How can a nanobody grip a surface that mixes greasy side chains with hydroxyls, exposed backbone and an acidic group? Nonpolar atoms need snug cover, while polar groups that lose their water need new partners. This site, on a DUF7734 domain-containing protein from an unclassified Pseudanabaena, poses that problem across its strands and loops.

Target sequence: MVRGICQRLEEYSIKYPQEVLFVRLEADGHFDEVAIFKGFSSSLMHPTAFDPDMPVIPDDAKILEVDRAKAPYNPKVPEYIERNITWAQFKKKMAKAGIKI

Starting nanobody: QVQLQESGGGLVQAGGSLRLSCAGSGRTDGILVTAWFRQAPGKEREFVSSILWYRGTTVYRDSVKGRFTIARDNAANAVYLQMNSLKPEDTAVYYCAALHFAEFKEYWGQGTQVTVSS

All structures and binding effects here are computed estimates that only experiments could confirm. Numbering runs sequentially along each chain, without an antibody scheme, and CDR1 to CDR3 are the binder's variable loops. Each mutant is built on and compared with the baseline, the best design so far. The starting design has no reliably modelled binding position.

## Positions 100 and 104

What does His100Ser/Phe104Met do to affinity for the target? It lowers predicted affinity. Both edits remove rings from CDR3, but neither design docks convincingly, so contacts cannot explain the decline. The starting design remains the baseline.

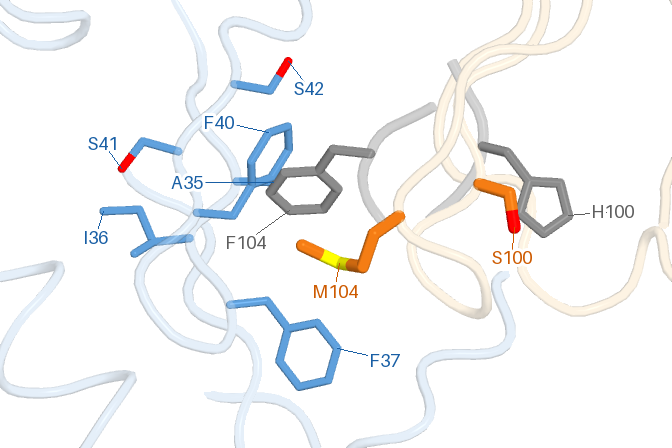
Phe104Met and His100Ser near target Phe37, Phe40 and Ser42, with old side chains gray, new ones orange and target residues blue. These views use one predicted model apiece and draw its polar contacts as dashes; the text counts only contacts that most of the models share.

## Positions 32 and 50

Would dropping Leu32Glu/Ser50His mean missing a better binder? No, predicted binding declines, and the pair is discarded. It adds charge to CDR1 and bulk to CDR2, but with the placement still uncertain, no contact can be blamed.

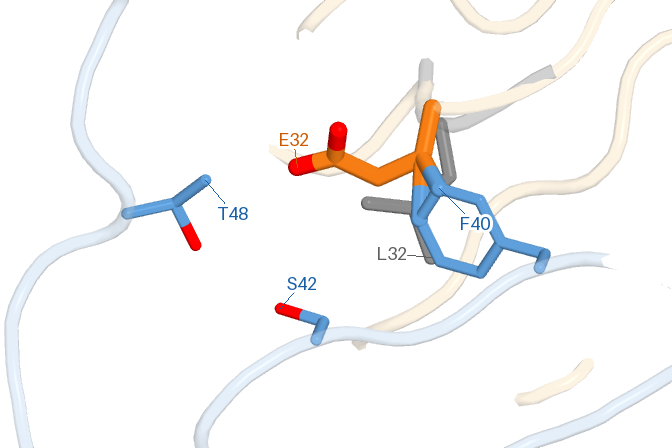
Leu32Glu with target Phe40, Ser42 and Thr48, the old binder laid onto the new pose.

## Positions 54 and 101

Does Tyr54Asp/Phe101Leu favour or disfavour binding? It favours binding in the model, and a credible complex emerges. In CDR2, Asp54 hydrogen-bonds to target Tyr73 and Tyr80, a natural pairing of carboxylate and hydroxyls. In CDR3, Leu101 nestles against target Val20, Phe37 and Tyr73. Either edit could be responsible, and both enter the baseline.

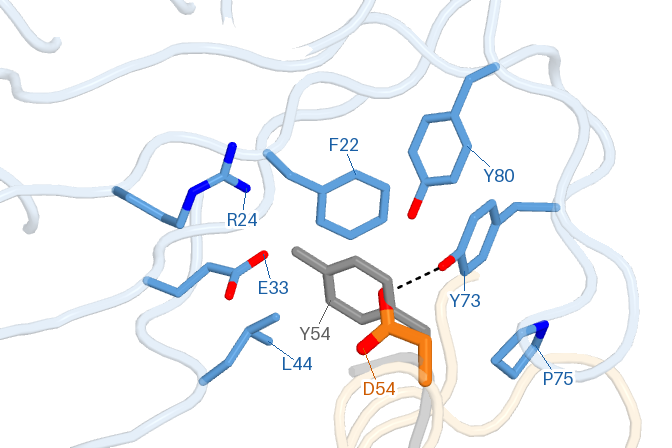
Tyr54Asp with target Tyr73, Pro75 and Tyr80.

## Positions 29 and 104

Is Asp29Glu/Phe104Met going to bind worse? Yes, it is predicted to. In the baseline, CDR1's Asp29 rests on target Asn74, while Phe104 covers target Ala35, Ile36, Phe37 and Phe40 through Ser42. The mutant has no dependable placement, so the cause is unclear, and neither edit is kept.

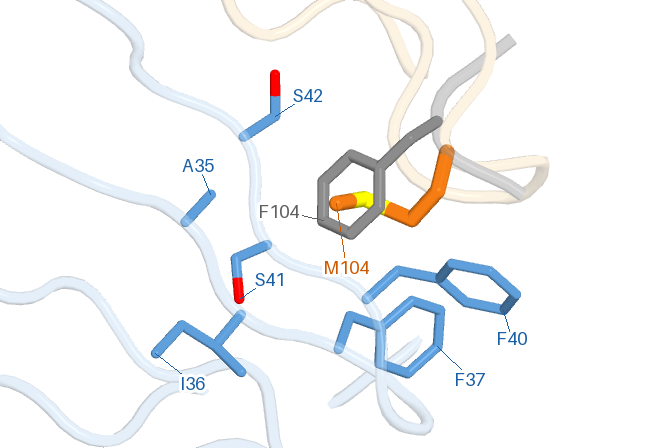
Phe104Met with target Ala35, Phe37, Phe40 and Ser42.

## Positions 32 and 52

How does Leu32Ile/Leu52Ile change affinity? It raises computed affinity, and this mutant becomes the baseline. Ile32 keeps leucine's contacts with target Phe22, Leu44 and Tyr73 and adds Pro75. In CDR2, Ile52 keeps target Leu44 but releases Glu33 and Met45.

Nearby, binder Ser50 gains a hydrogen bond to the target's Met45 backbone and binder Arg55 settles against target Glu33, although Asp54 loses its bond to target Tyr80. Moving the side-chain branches may let the loops seat better.

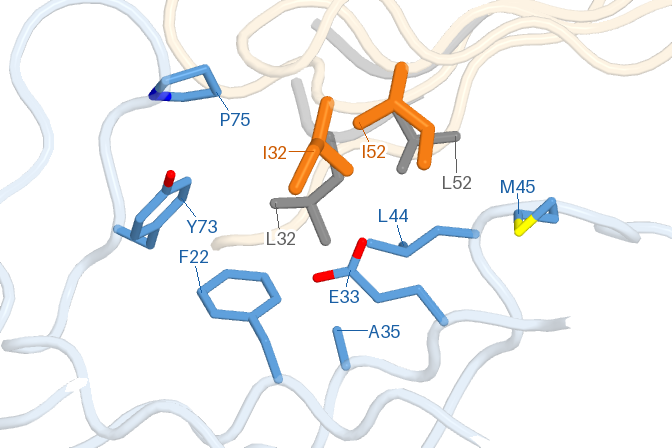
Leu32Ile and Leu52Ile with target Phe22, Leu44, Tyr73 and Pro75.

## Positions 29 and 104 again

Does Asp29Glu/Phe104Met raise binding on this baseline? It does, by prediction, and both edits are kept. Glu29 only grazes target Asn74 and Pro75, as aspartate did, and now Lys76 too. Flexible Met104 holds target Phe37, Phe40 and Ser41 but leaves Ser42, while binder Ser50 gains target Pro47.

These small shifts hardly explain the gain. The same pair fared worse before the isoleucines arrived, so its value depends on the surrounding design.

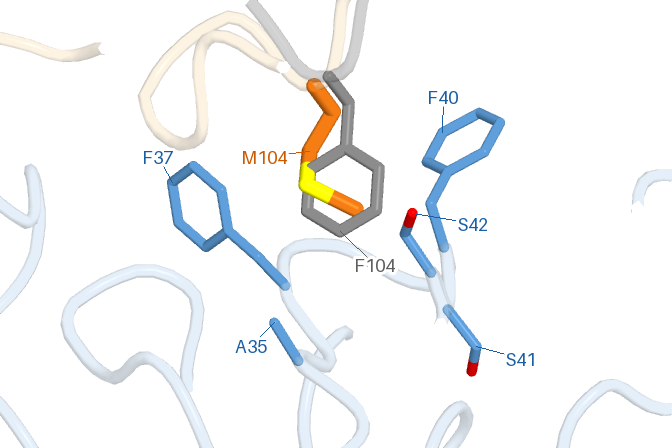
Phe104Met with target Phe37, Phe40, Ser41 and Ser42.

## Positions 54 and 102

What does Asp54Ser/Ala102Leu do to affinity? It sharply lowers predicted affinity, leaving no trustworthy complex. Asp54 had bonded to target Tyr73 and leaned on Pro75, while CDR3's Ala102 skimmed target Phe37, Pro72 and Tyr73. Serine may be too short to replace the carboxylate, or leucine too bulky. The baseline stands.

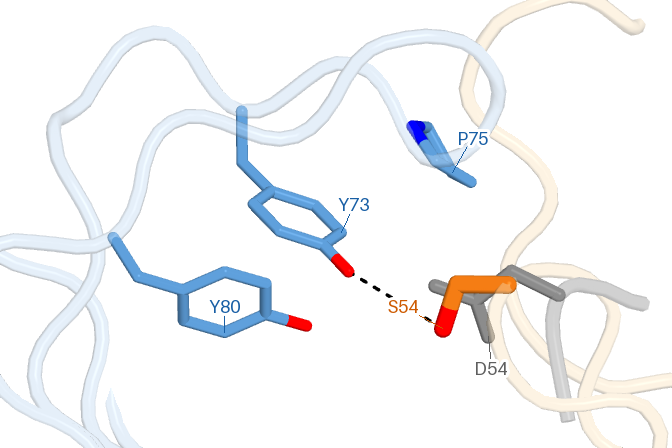
Asp54Ser with target Tyr73, Pro75 and Tyr80.

## Positions 30 and 106

Would dropping Gly30His/Glu106Trp mean missing a better binder? Yes, it is predicted to bind far better and becomes the baseline. In CDR1, Gly30 merely brushed target Pro75, whereas His30 lies against target Pro72 and hydrogen-bonds to the Tyr73 backbone. In CDR3, Glu106 had no lasting contact, whereas Trp106 lies against target Pro47 and hydrogen-bonds to Ser42.

Both new rings offer a flat face for proline and a polar nitrogen, so either may drive the gain. The binder's framework residues Phe37 and Trp108 also reach target Ala49, and its Leu99 meets target Ser42.

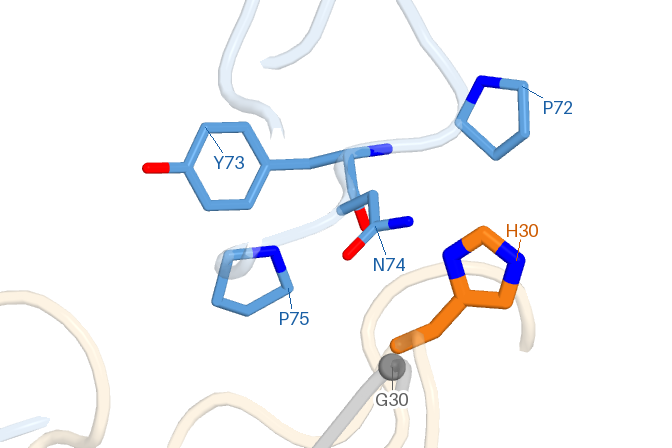
Gly30His with target Pro72, Tyr73 and Pro75.

## Positions 53 and 59

Does Trp53Leu/Val59Thr favour or disfavour binding? It favours predicted binding, and both CDR2 edits are carried forward. Neither residue at 53 touches the target consistently. Thr59 keeps valine's packing against target Met45 and adds a hydrogen bond to its backbone. A hydroxyl on a similar shape is a plausible explanation, though Leu53 could help indirectly.

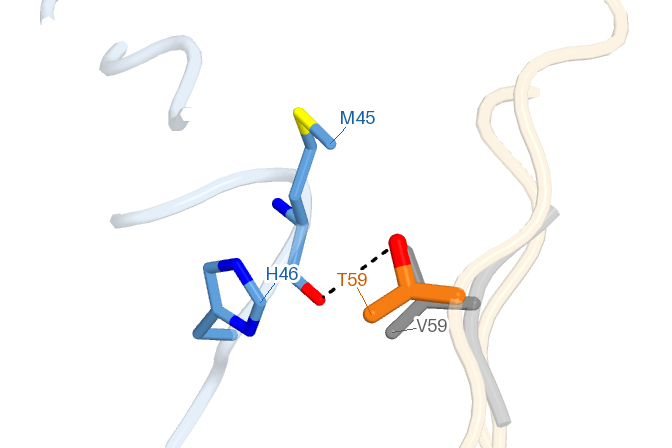
Val59Thr with target Met45 and His46.

## Positions 101 and 103

Is Leu101Ala/Glu103Thr going to bind worse? No, about equally in the model, so the baseline is unchanged. Leu101 presses on target Phe22 and Tyr73, whereas alanine only skims target Phe37 and Tyr73. Position 103 makes no stable contact either way. Binder Met104 gains target Ala35 as binder Ile32 loses target Phe22. Leucine's bulk seems dispensable, at least alongside Thr103.

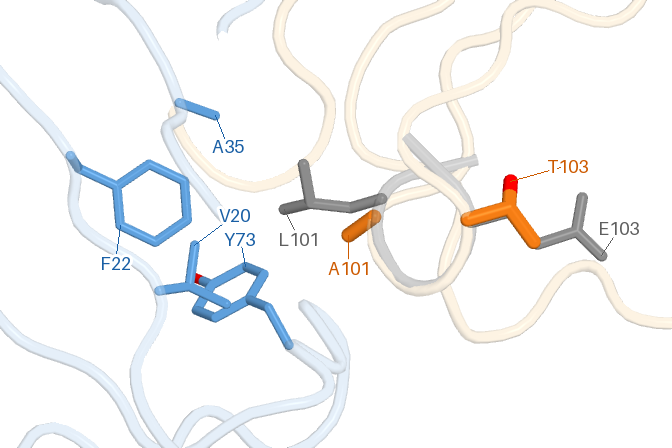
Leu101Ala and Glu103Thr with target Val20, Phe22 and Tyr73.

## Positions 32 and 55

How does Ile32Ser/Arg55His change affinity? Predicted affinity falls steeply, and the mutant is set aside. Ile32's packing against target Phe22, Leu44, Tyr73 and Pro75 shrinks to a faint touch on Leu44. In CDR2, Arg55 formed a salt bridge with target Glu33 and hydrogen bonds to Tyr73 and Tyr80. Shorter, mostly neutral histidine bonds only to Glu33. Both losses probably matter.

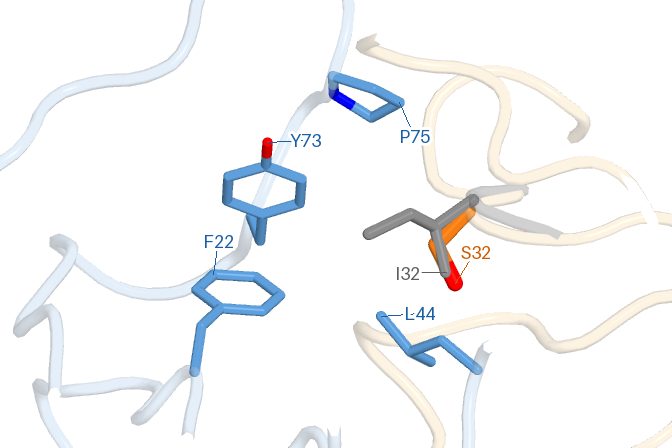
Ile32Ser with target Phe22, Leu44, Tyr73 and Pro75.

## Positions 31 and 101

Does Ile31Leu/Leu101Tyr raise binding? It doesn't; computed binding drops greatly, and the baseline stays. Either residue at 31 in CDR1 just brushes target Pro75. Tyr101 leaves target Phe22, spreads over Val20, Phe37, Pro72 and Tyr73, and bonds to the Tyr73 backbone.

However, binder His30 loses target Pro72, and binder Ile32 loses target Phe22 and Pro75. The larger ring may displace CDR1 at a cost that new CDR2 contacts do not repay.

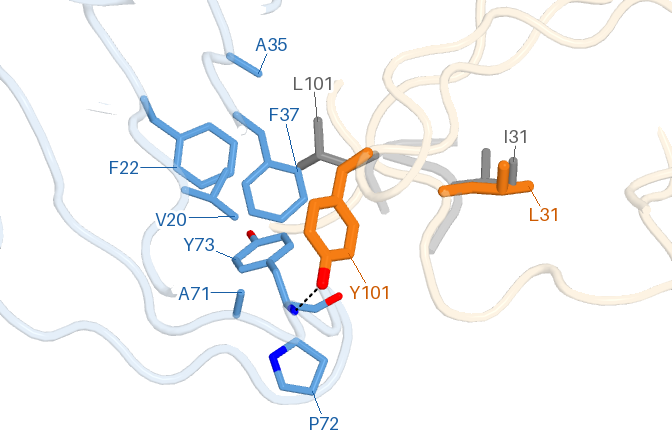
Leu101Tyr and Ile31Leu with target Val20, Phe37, Pro72 and Tyr73.

## Positions 99 and 101

What does Leu99Ile/Leu101Ser do to affinity? It greatly lowers predicted affinity, and neither CDR3 edit is retained. Leu99 sat against target Ser42, but isoleucine only grazes Ser42 through Leu44. Ser101 bonds to the target's Tyr73 backbone and gives up Phe22. Binder Ser50 and Met104 lose target Met45 and Phe40, respectively. Since alanine was tolerated at 101, serine's polarity or the branching at 99 is a likelier cause than lost bulk.

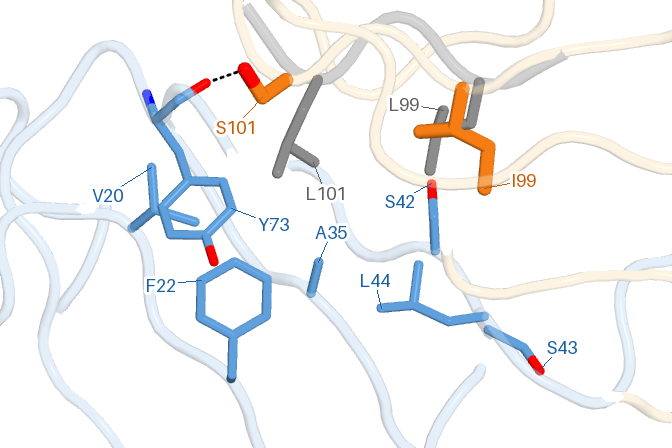
Leu101Ser and Leu99Ile with target Phe22, Ser42 and Tyr73.

## Positions 35 and 101

Would dropping Ala35Ile/Leu101Tyr mean missing a better binder? No, it is predicted to bind far worse and is dropped. Ala35, at the end of CDR1, lightly touched target Pro47, while Leu101 met target Phe22 and Tyr73. Enlarging both may cause crowding, but the mutant docks too uncertainly to tell.

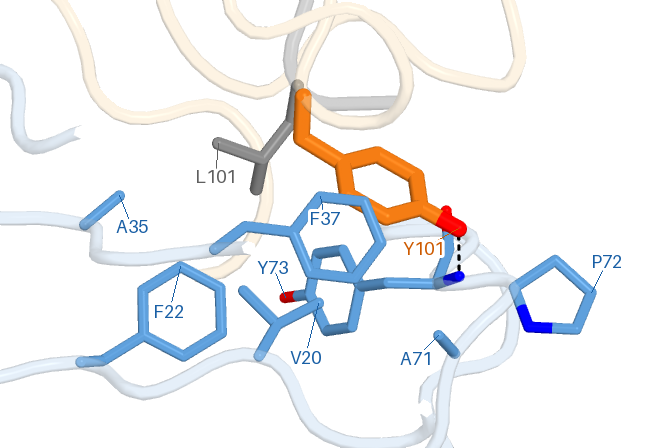
Leu101Tyr with target Val20, Phe22, Phe37 and Tyr73.

## Positions 55 and 101

Does Arg55Ser/Leu101Tyr favour or disfavour binding? It disfavours predicted binding, so the baseline holds. Ser55 loses all of arginine's links to target Glu33, Tyr73 and Tyr80. Tyr101 again spreads onto target Pro72, while binder His30 loses that proline and binder Ile32 loses target Phe22. The decline is milder than with the earlier Tyr101 mutants, which cautions against calling Arg55 indispensable.

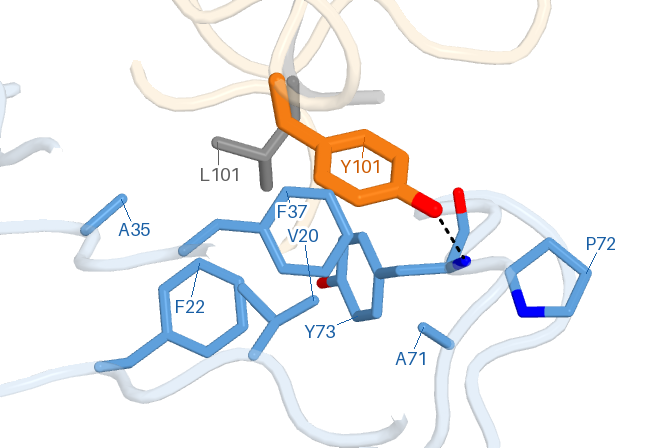
Leu101Tyr with target Phe22, Pro72 and Tyr73.

## Positions 54 and 99

Is Asp54Pro/Leu99Asn going to bind worse? Yes, far worse by prediction, with no convincing complex, and it is rejected. Proline cannot reproduce Asp54's hydrogen bond to target Tyr73 and may distort CDR2. Asparagine replaces the nonpolar side chain that lay against target Ser42. Either edit could account for the fall.

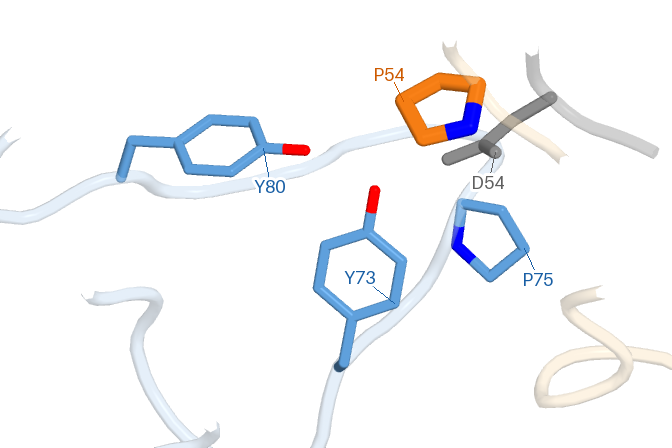
Asp54Pro with target Tyr73, Pro75 and Tyr80.

## Positions 101 and 102

How does Leu101Tyr/Ala102Asn change affinity? Computed affinity falls sharply, and the baseline remains. Tyr101 covers target Val20, Phe37, Pro72 and Tyr73, now without the backbone bond. Asn102 skims target Phe37 but loses alanine's touch on Pro72. Binder Ile32 loses target Phe22 and Pro75, while binder Arg55 loses its bond to target Tyr73 and nears the like-charged Arg83. Extra bulk may again unsettle neighbouring loops.

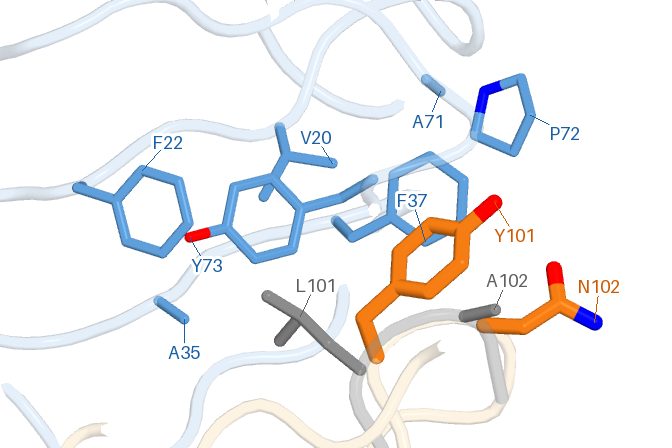
Leu101Tyr and Ala102Asn with target Phe37, Pro72 and Tyr73.

## Positions 102 and 104

Does Ala102Gly/Met104His raise binding? It doesn't; predicted binding is much weaker, and neither edit is kept. Gly102 loses the light contact with target Pro72, and His104 keeps target Phe37 and Phe40 but loses Ser41. Binder His30 and Ile32 also shed contacts, and binder Arg55 approaches target Arg83. Glycine may loosen CDR3, or polar histidine may suit the phenylalanines poorly.

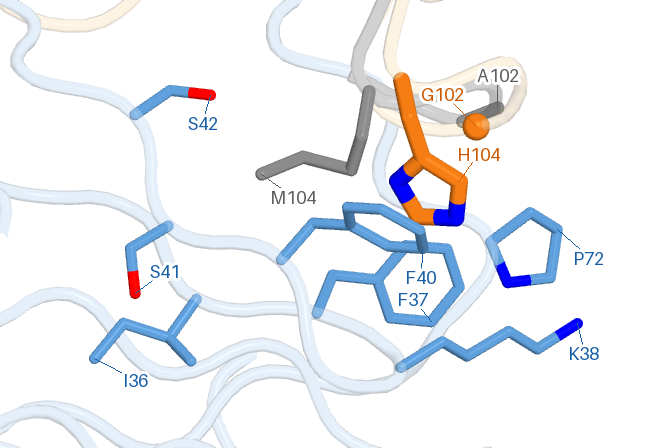
Met104His and Ala102Gly with target Phe37, Phe40, Ser41 and Pro72.

## Positions 29 and 54

What does Glu29Lys/Asp54Arg do to affinity? It lowers predicted affinity sharply, leaving the baseline in place. Lys29 grazes target Asn74 and Pro75 just as glutamate did. Arg54 goes well beyond aspartate's contacts, forming salt bridges with target Glu33 and Asp67 and hydrogen bonds to Tyr73 and Tyr80.

Yet binder Arg54 and Arg55 both sit near target Arg83, and Arg55 loses its bond to target Tyr73. Crowded positive charge may outweigh the new pairings.

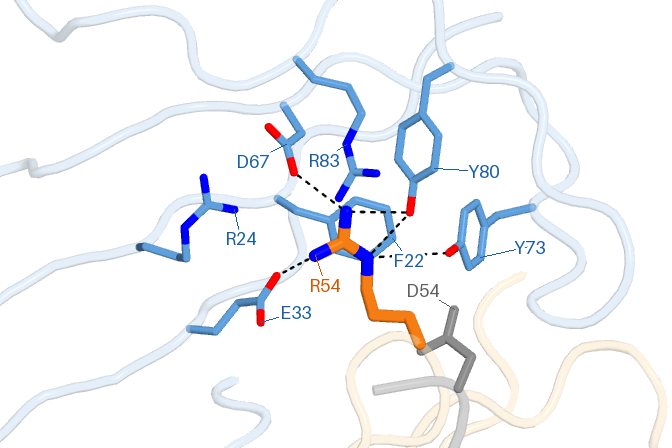
Asp54Arg with target Glu33, Asp67, Tyr73, Tyr80 and Arg83.

## What this target wants

The best design is the baseline reached with Trp53Leu/Val59Thr. It has a confidently modelled interface and far better predicted binding than the start.

Final nanobody: QVQLQESGGGLVQAGGSLRLSCAGSGRTEHIIVTAWFRQAPGKEREFVSSIILDRGTTTYRDSVKGRFTIARDNAANAVYLQMNSLKPEDTAVYYCAALHLAEMKWYWGQGTQVTVSS

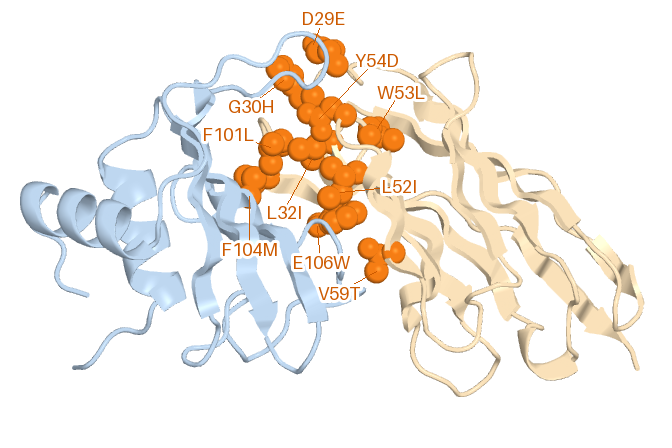
The final complex, with the target pale blue, the binder pale orange and side chains that differ from the start as orange spheres.

The predictions favour nonpolar cover from binder Ile32 on target Phe22, Leu44, Tyr73 and Pro75, binder Ile52 on target Leu44, and binder Met104 on target Phe37 and Phe40. They also favour rings at binder positions 30 and 106 against target Pro72 and Pro47, with the framework covering target Pro47 through Ala49.

The favoured polar groups are an acid at binder position 54 for target Tyr73, arginine at 55 for target Glu33 and the tyrosines, and small hydroxyls at 50 and 59 for the target's Met45 backbone. In CDR3, the predictions favour leucine at 99, leucine or alanine at 101, and alanine at 102.

They disfavour polar replacements at 32, tyrosine at 101, removing the acid at 54, and extra positive charge near target Arg83. Because every edit came in a pair, these single-position preferences remain inferences.